# Designing a minibinder against a PilZ domain-containing protein

A methionine on one of the target's strands marks this binding site, in the company of several leucines and a scattering of aspartates and arginines. The target is a bacterial PilZ domain-containing protein, and the binder is a helical miniprotein of 67 residues.

Target sequence: MTEERRREIRPESLNLLDYLVVDKEGKQGEYSMGRTINVSEGGVLIETHLPLALGQQVMLTMGLKDELVDVMGRVVHTKTVAERHQSGIEFFHVAQYDKKAISHYVKAFHKLYPETRNQPLY

Starting binder: MSEKEERASLIKLLISYVDALPYPEDKEEFAYEVILLKSEGEAENIEDLREKAREIFESVKAEDDAR

Predicted starting complex, target first:
């Protein structure tokens, strides 16, 4: 598979989100909006109009179909294309309810689009 | 209402707007414009985001109706 396997956007995967940058003590910083590019069990690739930095921690609220998921994540890679910022977010401290919701969404998505099951998502 | 509940309510509202737009390109335009609201300083709080998102939705919808 080529680089194309990682950047496909599916209409059914247009998931809006917000994020809140937090420091290690939980002090709140920048609040803004974004969208998913892809979602996996362990993380998410998001697109934003404000840049995120490697190592930043974020509190995400994501709409996965008709479920809302709250997760903490850490920025593990970034890419900027034409003033759009893509950030790979690795989840951590995920409550059991949120883990189940994410897993359910990911399994359902791969059932609809089997070609995506083995692609790196973030 | 708590901030967490306000954020959840906002995201649910935005989902409903996306679902109400029939064409994929309109869904993308709506999402793009809403995401820009914070980066351009157009919205200061969640209530502003709700109001501006409605305006964007109605603008995109009006373009559909002109088709």
């Amino acid at each position: 598979m080529t680089e194309e396997r990682r950047r496909e956007i599916r209409p059914e995967s247009l998931n809006l989100l917000d994020y809140l940058v937090v420091d290690k003590e939980g002090k709140q910083g920048e609040y803004s909006m974004g969208r998913t590019i892809n979602v996996s069990e362990g993380g998410v690739l998001i697109e934003t109009h404000l840049p995120l930095a490697l190592g930043q921690q974020v509190m995400l609220t994501m709409g996965l179909k008709d479920e809302l998921v709250d997760v903490m994540g850490r920025v593990v890679h970034t890419k900027t294309v034409a003033e759009r910022h893509q950030s790979g977010i690795e989840f951590f401290h995920v409550a059991q309810y949120d883990k189940k919701a994410i897993s359910h969404y990911v399994k359902a998505f791969h059932k609809l689009y089997p070609e995506t099951r083995n692609q790196p998502l973030y | 209402m708590s901030e967490k509940e306000e954020r959840a309510s906002l995201i649910k509202l935005l989902i409903s707007y996306v679902d109400a737009l029939p064409y994929p390109e309109d869904k993308e335009e709506f999402a793009y414009e809403v995401i820009l609201l914070k980066s351009e300083g157009e919205a200061e709080n969640i209530e502003d985001l709700r109001e501006k998102a409605r305006e964007i939705f109605e603008s995109v919808k009006a373009e559909d109706d002109a088709r």

Every structure and every effect on binding described here comes from computation, with no measurement behind it.

The methionine is target M33. At the start, binder helix 1 lies across target L16, L17, D18 and L68, while helix 2 covers target Y31 through R35 and the loop at H49. Each trial mutates the best design so far, which we call the template, and is compared with it.

1. We begin with L10->V/I15->V/I35->Y. Binder L10 grazes target Y31 and M33, binder I15 rests on target G63, and binder I35 sits against target M33, G34, R35 and H49. With these mutations, the design likely ranks far below the template as a binder. No reliable bound arrangement emerges. Tyrosine may be too large for the space over target G34, but the two valines could share the blame.

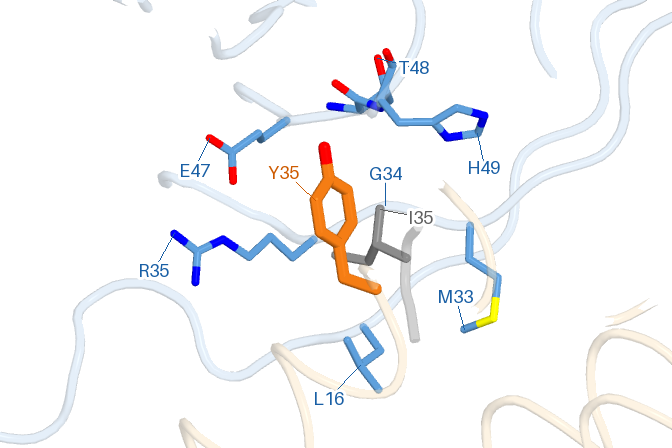
Binder I35->Y, with the old side chain in gray, the new one in orange, and target residues including M33, G34, R35 and H49 in blue. Dashes in these pictures mark polar contacts in a single prediction; only those that persist from model to model count as bonds in the text.

2. In I11->D/K12->N/L49->M, the original I11 contacts target L17, D18 and L68. Binder K12 also touches target L68, and binder L49, on helix 3, brushes target Y31. If we introduce these mutations, we expect much looser binding. The binder cannot be placed with confidence. A plausible cause is the aspartate, which would put a negative charge among leucines and beside target D18, although it is not tested alone.

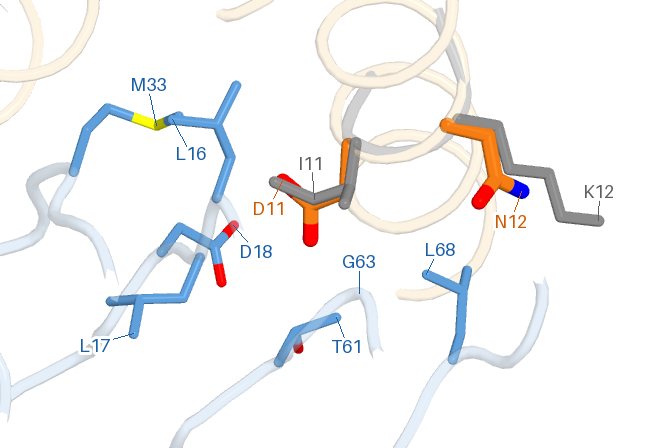
Binder I11->D/K12->N, laid onto the template's pose, with target L17, D18 and L68.

3. I11->W changes only the isoleucine that meets target L17, D18 and L68. Scored against the target, this variant shows a large predicted loss in affinity. It has no dependable docking position. Hydrophobic character alone seems insufficient here, probably because the broad indole ring cannot fit between helix and target.

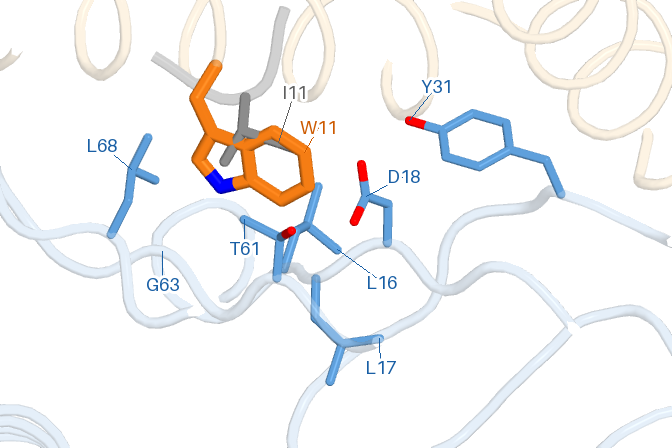
Binder I11->W among target L16, L17, D18, T61 and L68.

4. F30->V/I35->V/S39->I alters helix 2. Binder F30 lightly touches target L16, binder I35 covers the patch around target G34, and binder S39 lies against target H49 and L50. The computed result is much weaker binding. The modelled complex is too uncertain to read contacts from. Lost packing at positions 30 and 35, or crowding at 39, could each be responsible.

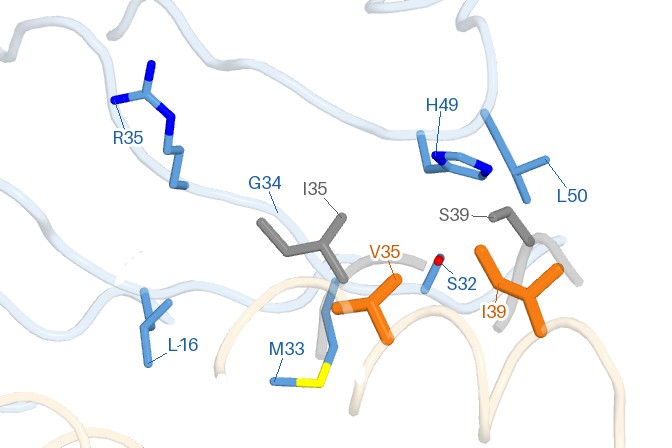
Binder I35->V/S39->I with target M33, G34, H49 and L50.

5. E28->N replaces a helix 2 glutamate that forms a salt bridge with target R35. With this mutation, the binder likely ranks below the template. The asparagine makes only glancing contact with target L14 and R35. It is shorter and neutral, so the missing charge pair is the probable cost.

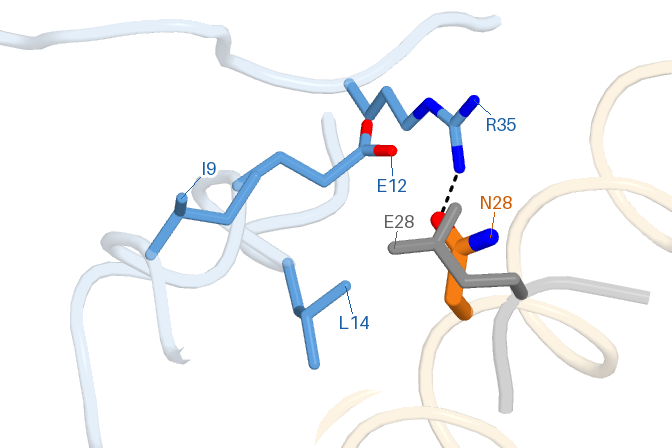
Binder E28->N near target E12, L14 and R35.

6. I11->D/A31->L/I35->L changes the isoleucines facing target L17 and M33, respectively, along with a helix 2 alanine that rests on target L14. Introducing the set is predicted to loosen binding greatly. No convincing complex is found. The aspartate is again a suspect, though either leucine could also fit poorly. The starting design remains the template.

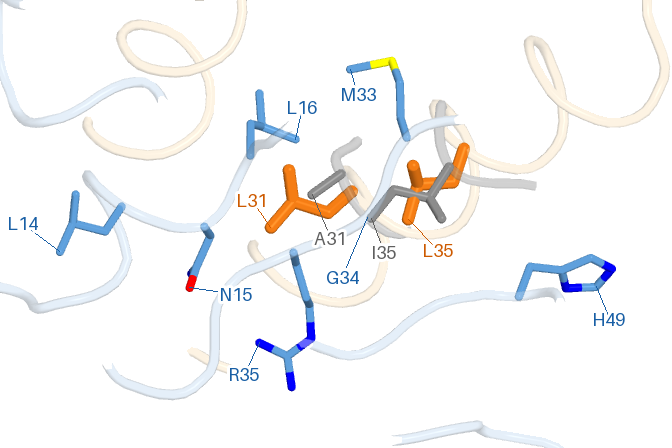
Binder A31->L/I35->L with target L14, L16, M33 and H49.

7. A8->R lengthens a helix 1 residue that scarcely reaches target L68. Scored against the target, the variant shows a predicted gain in affinity. The arginine lies along target L68 and forms a salt bridge with target D70. It appears to suit this mixed surface, offering a hydrocarbon stem to the leucine and a charged tip to the aspartate. This variant becomes the template.

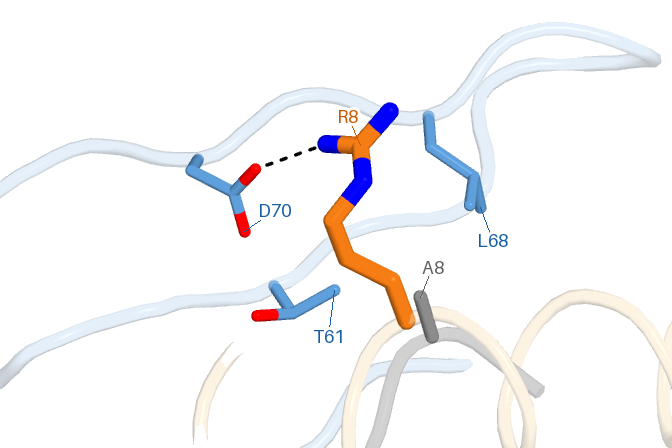
Binder A8->R with target T61, L68 and D70.

8. K27->E reverses the charge of a helix 2 residue that leans on target L14. The computation gives tighter binding. The glutamate pairs with target R10, which probably explains the gain, though other contacts shift too. Binder L14 moves from target L16 to M33, and binder K38 picks up target M33 and the backbone of target Y31. Binder R7 loses its polar bonds to target D18 and T61. We carry the mutation forward.

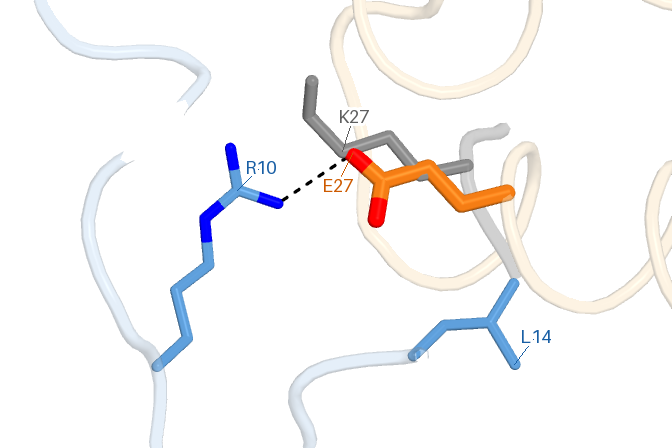
Binder K27->E with target R10 and L14.

9. Next is I35->Q/K38->T. Binder I35 now contacts target L16, M33, G34 and H49, while binder K38 lies along target Y31 to M33 and hydrogen bonds to the Y31 backbone. With this pair, the binder likely ranks far below the template. Yet the glutamine hydrogen bonds to target R84, and the threonine to target S32 and the M33 backbone. Meanwhile position 35 leaves target L16, binder Y32 leaves target R84, and binder S39 loses its hydrogen bond to target S32. The new bonds may not repay the cost of taking polar groups out of water.

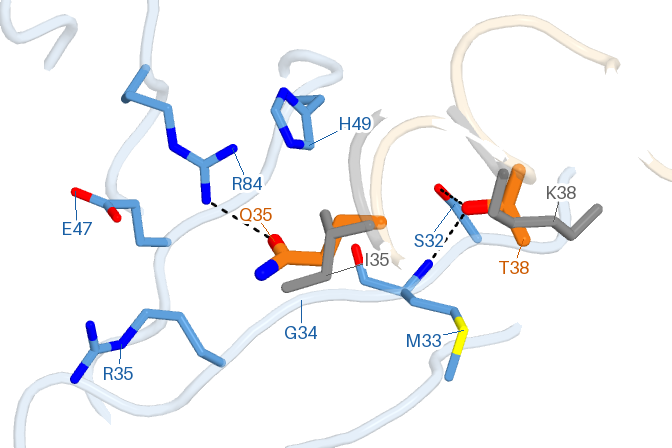
Binder I35->Q/K38->T with target S32, M33, H49 and R84.

10. K12->I swaps the helix 1 lysine that rests against target L68. If we introduce it, we expect roughly steady binding. The isoleucine touches the same leucine, and binder D19 gains a contact with target R7. The lysine's stem presumably supplies enough nonpolar surface already, and the template keeps it.

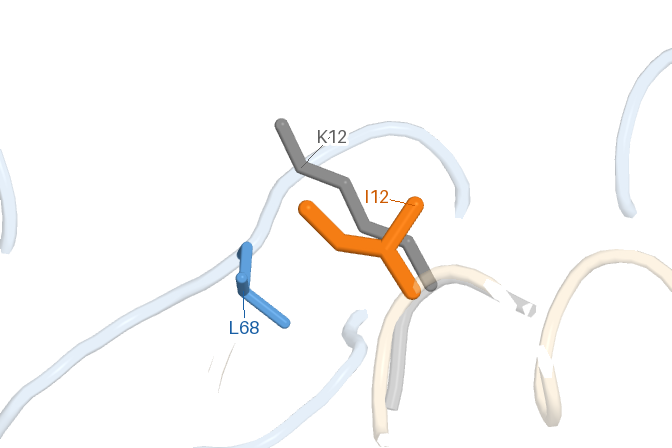
Binder K12->I beside target L68.

11. In L13->A/S39->G, the helix 1 leucine has no lasting target contact, while the serine hydrogen bonds to target S32 and touches target H49 and L50. Computed for this pair: tighter binding. The glycine only skims those residues, and binder L14 loses target M33, but binder R7 regains its bonds to target D18 and T61. Smaller side chains may let the helices settle differently, though the local contacts do not explain the gain. Both mutations enter the template.

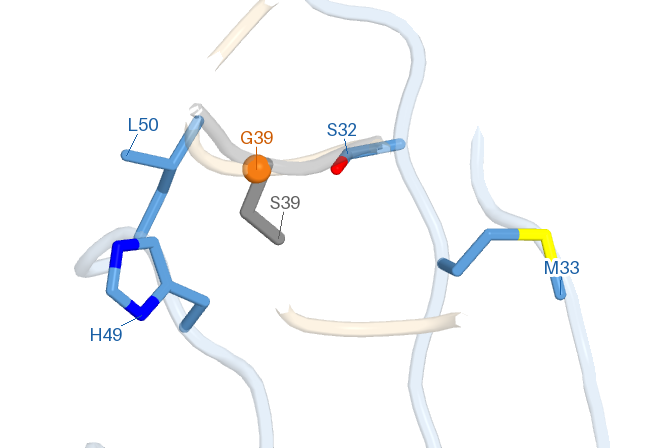
Binder S39->G with target S32, H49 and L50.

12. L49->E changes the helix 3 leucine, which now sits against target M33. With it, the binder likely ranks far below the template. No trustworthy placement is obtained. A carboxylate is a poor partner for methionine, and it might also disturb the packing between the binder's own helices.

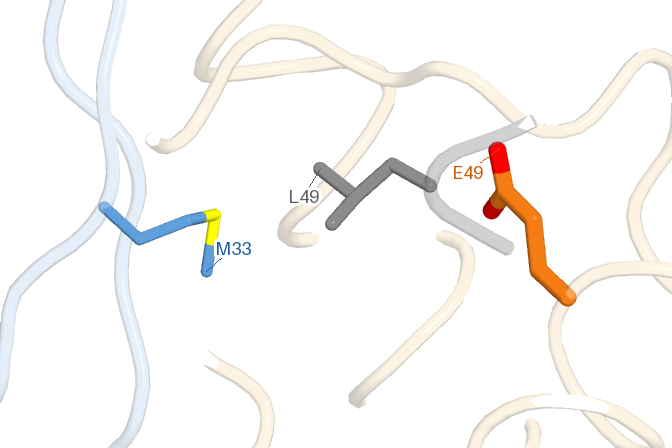
Binder L49->E, laid onto the template's pose, beside target M33.

13. R7->N replaces a helix 1 arginine that forms a salt bridge with target D18, lies against target Y31, and hydrogen bonds to target T61 and the M59 backbone. On introducing it, we see looser predicted binding. The asparagine retains only target Y31, and contacts shift elsewhere, with binder L49 leaving target M33. Asparagine seems to lack the reach and charge needed to link these strands.

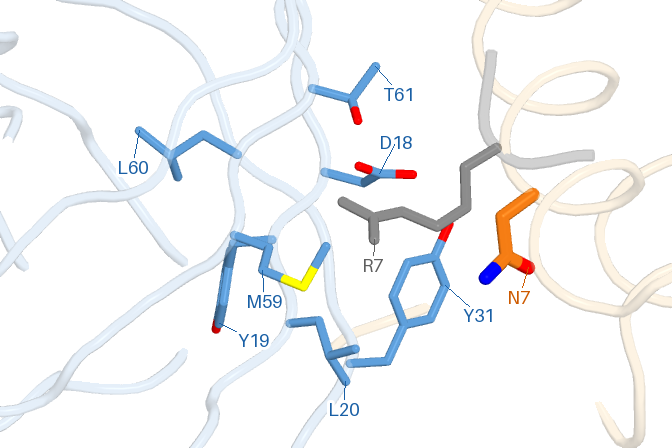
Binder R7->N with target D18, Y31, M59 and T61.

14. A31->W replaces the alanine now nestled against target L14 and L16. Scored against the target, the variant shows a large predicted loss in affinity. The tryptophan meets target R35 instead of the leucines. Binder I11 loses target M33, and binder Y32 loses target R84. The ring probably cannot fit where the methyl group sat, and so disturbs the wider interface.

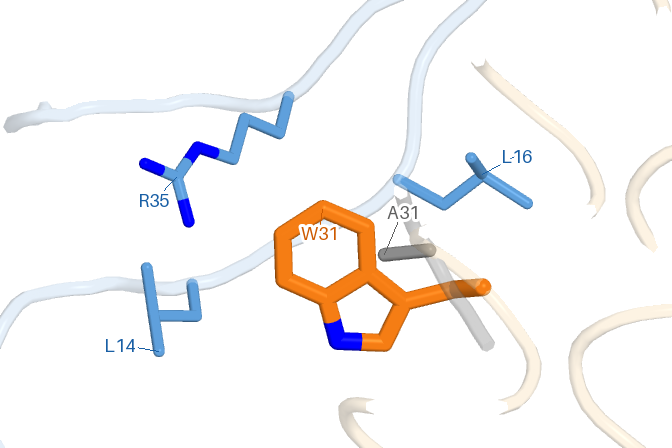
Binder A31->W with target L14, L16 and R35.

15. Consider I11->V/I15->N/K38->A. Binder I11 contacts target L17, D18, M33, T61 and L68, binder I15 rests on target G63, and binder K38 runs along target Y31 to M33. The computed outcome is tighter binding. The valine keeps most of the old neighbours, trading target M33 for M62. The asparagine hydrogen bonds to the backbone of target L16, and the alanine still touches target M33. Binder L14, V18 and I35 gain target M33, L16 and T48, respectively. This suggests a closer fit, though no single mutation can take the credit. All three are kept.

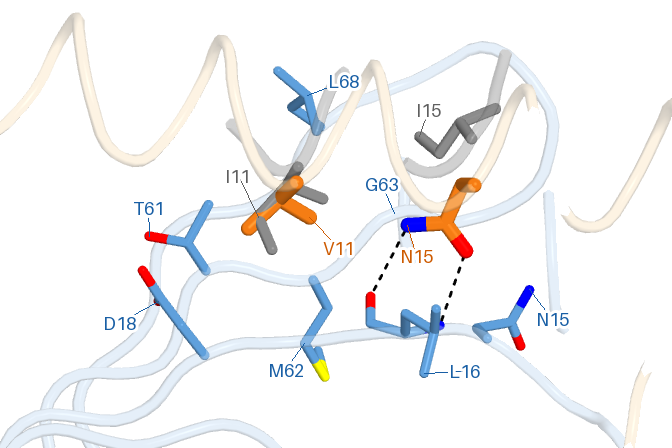
Binder I11->V/I15->N with target L16, D18, M62, G63 and L68.

16. In E3->L/Y32->D, the helix 1 glutamate just reaches target Q28, and the helix 2 tyrosine lies against target R84. With these mutations, the binder likely ranks alongside the template. The leucine grazes target L20 and Q28, while the aspartate forms a salt bridge with target R84. One way of engaging that arginine may simply replace another of similar worth. The template is unchanged.

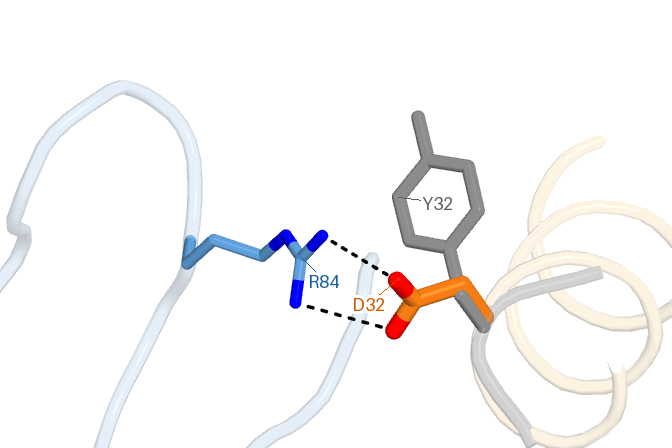
Binder Y32->D beside target R84.

The best design comes from trial 15 and carries A8->R/I11->V/L13->A/I15->N/K27->E/K38->A/S39->G. It is predicted to bind far better than the starting design, and its interface is modelled with confidence.

Final binder: MSEKEERRSLVKALNSYVDALPYPEDEEEFAYEVILLAGEGEAENIEDLREKAREIFESVKAEDDAR

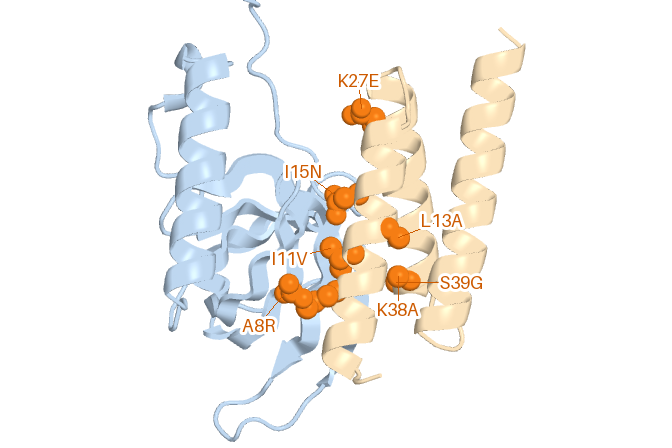
The whole final complex, with the target in pale blue, the binder in pale orange, and side chains that differ from the start as orange spheres.

What does this target want? The predictions favor a closely fitted nonpolar centre. Binder position 11 suits valine or isoleucine against target L17 and L68, position 31 suits alanine against target L14, and position 49 suits leucine against target M33. Isoleucine is the safest choice at position 35, over target M33, G34 and H49, although its replacements were only tested alongside other mutations. Small residues at binder positions 38 and 39, and an asparagine at 15 that reaches the target backbone, are favored as parts of combinations.

Around that centre, the predictions favor complementary charges: binder R7 for target D18, binder R8 for target D70, and binder E28 for target R35. Glutamate is also preferred to lysine at binder position 27, though its bridge to target R10 is not among the final contacts. Binder positions 12 and 32 appear more tolerant. The things to avoid are tryptophan at 11 or 31, negative charge at 49 and probably at 11, and trading central nonpolar packing for extra hydrogen bonds.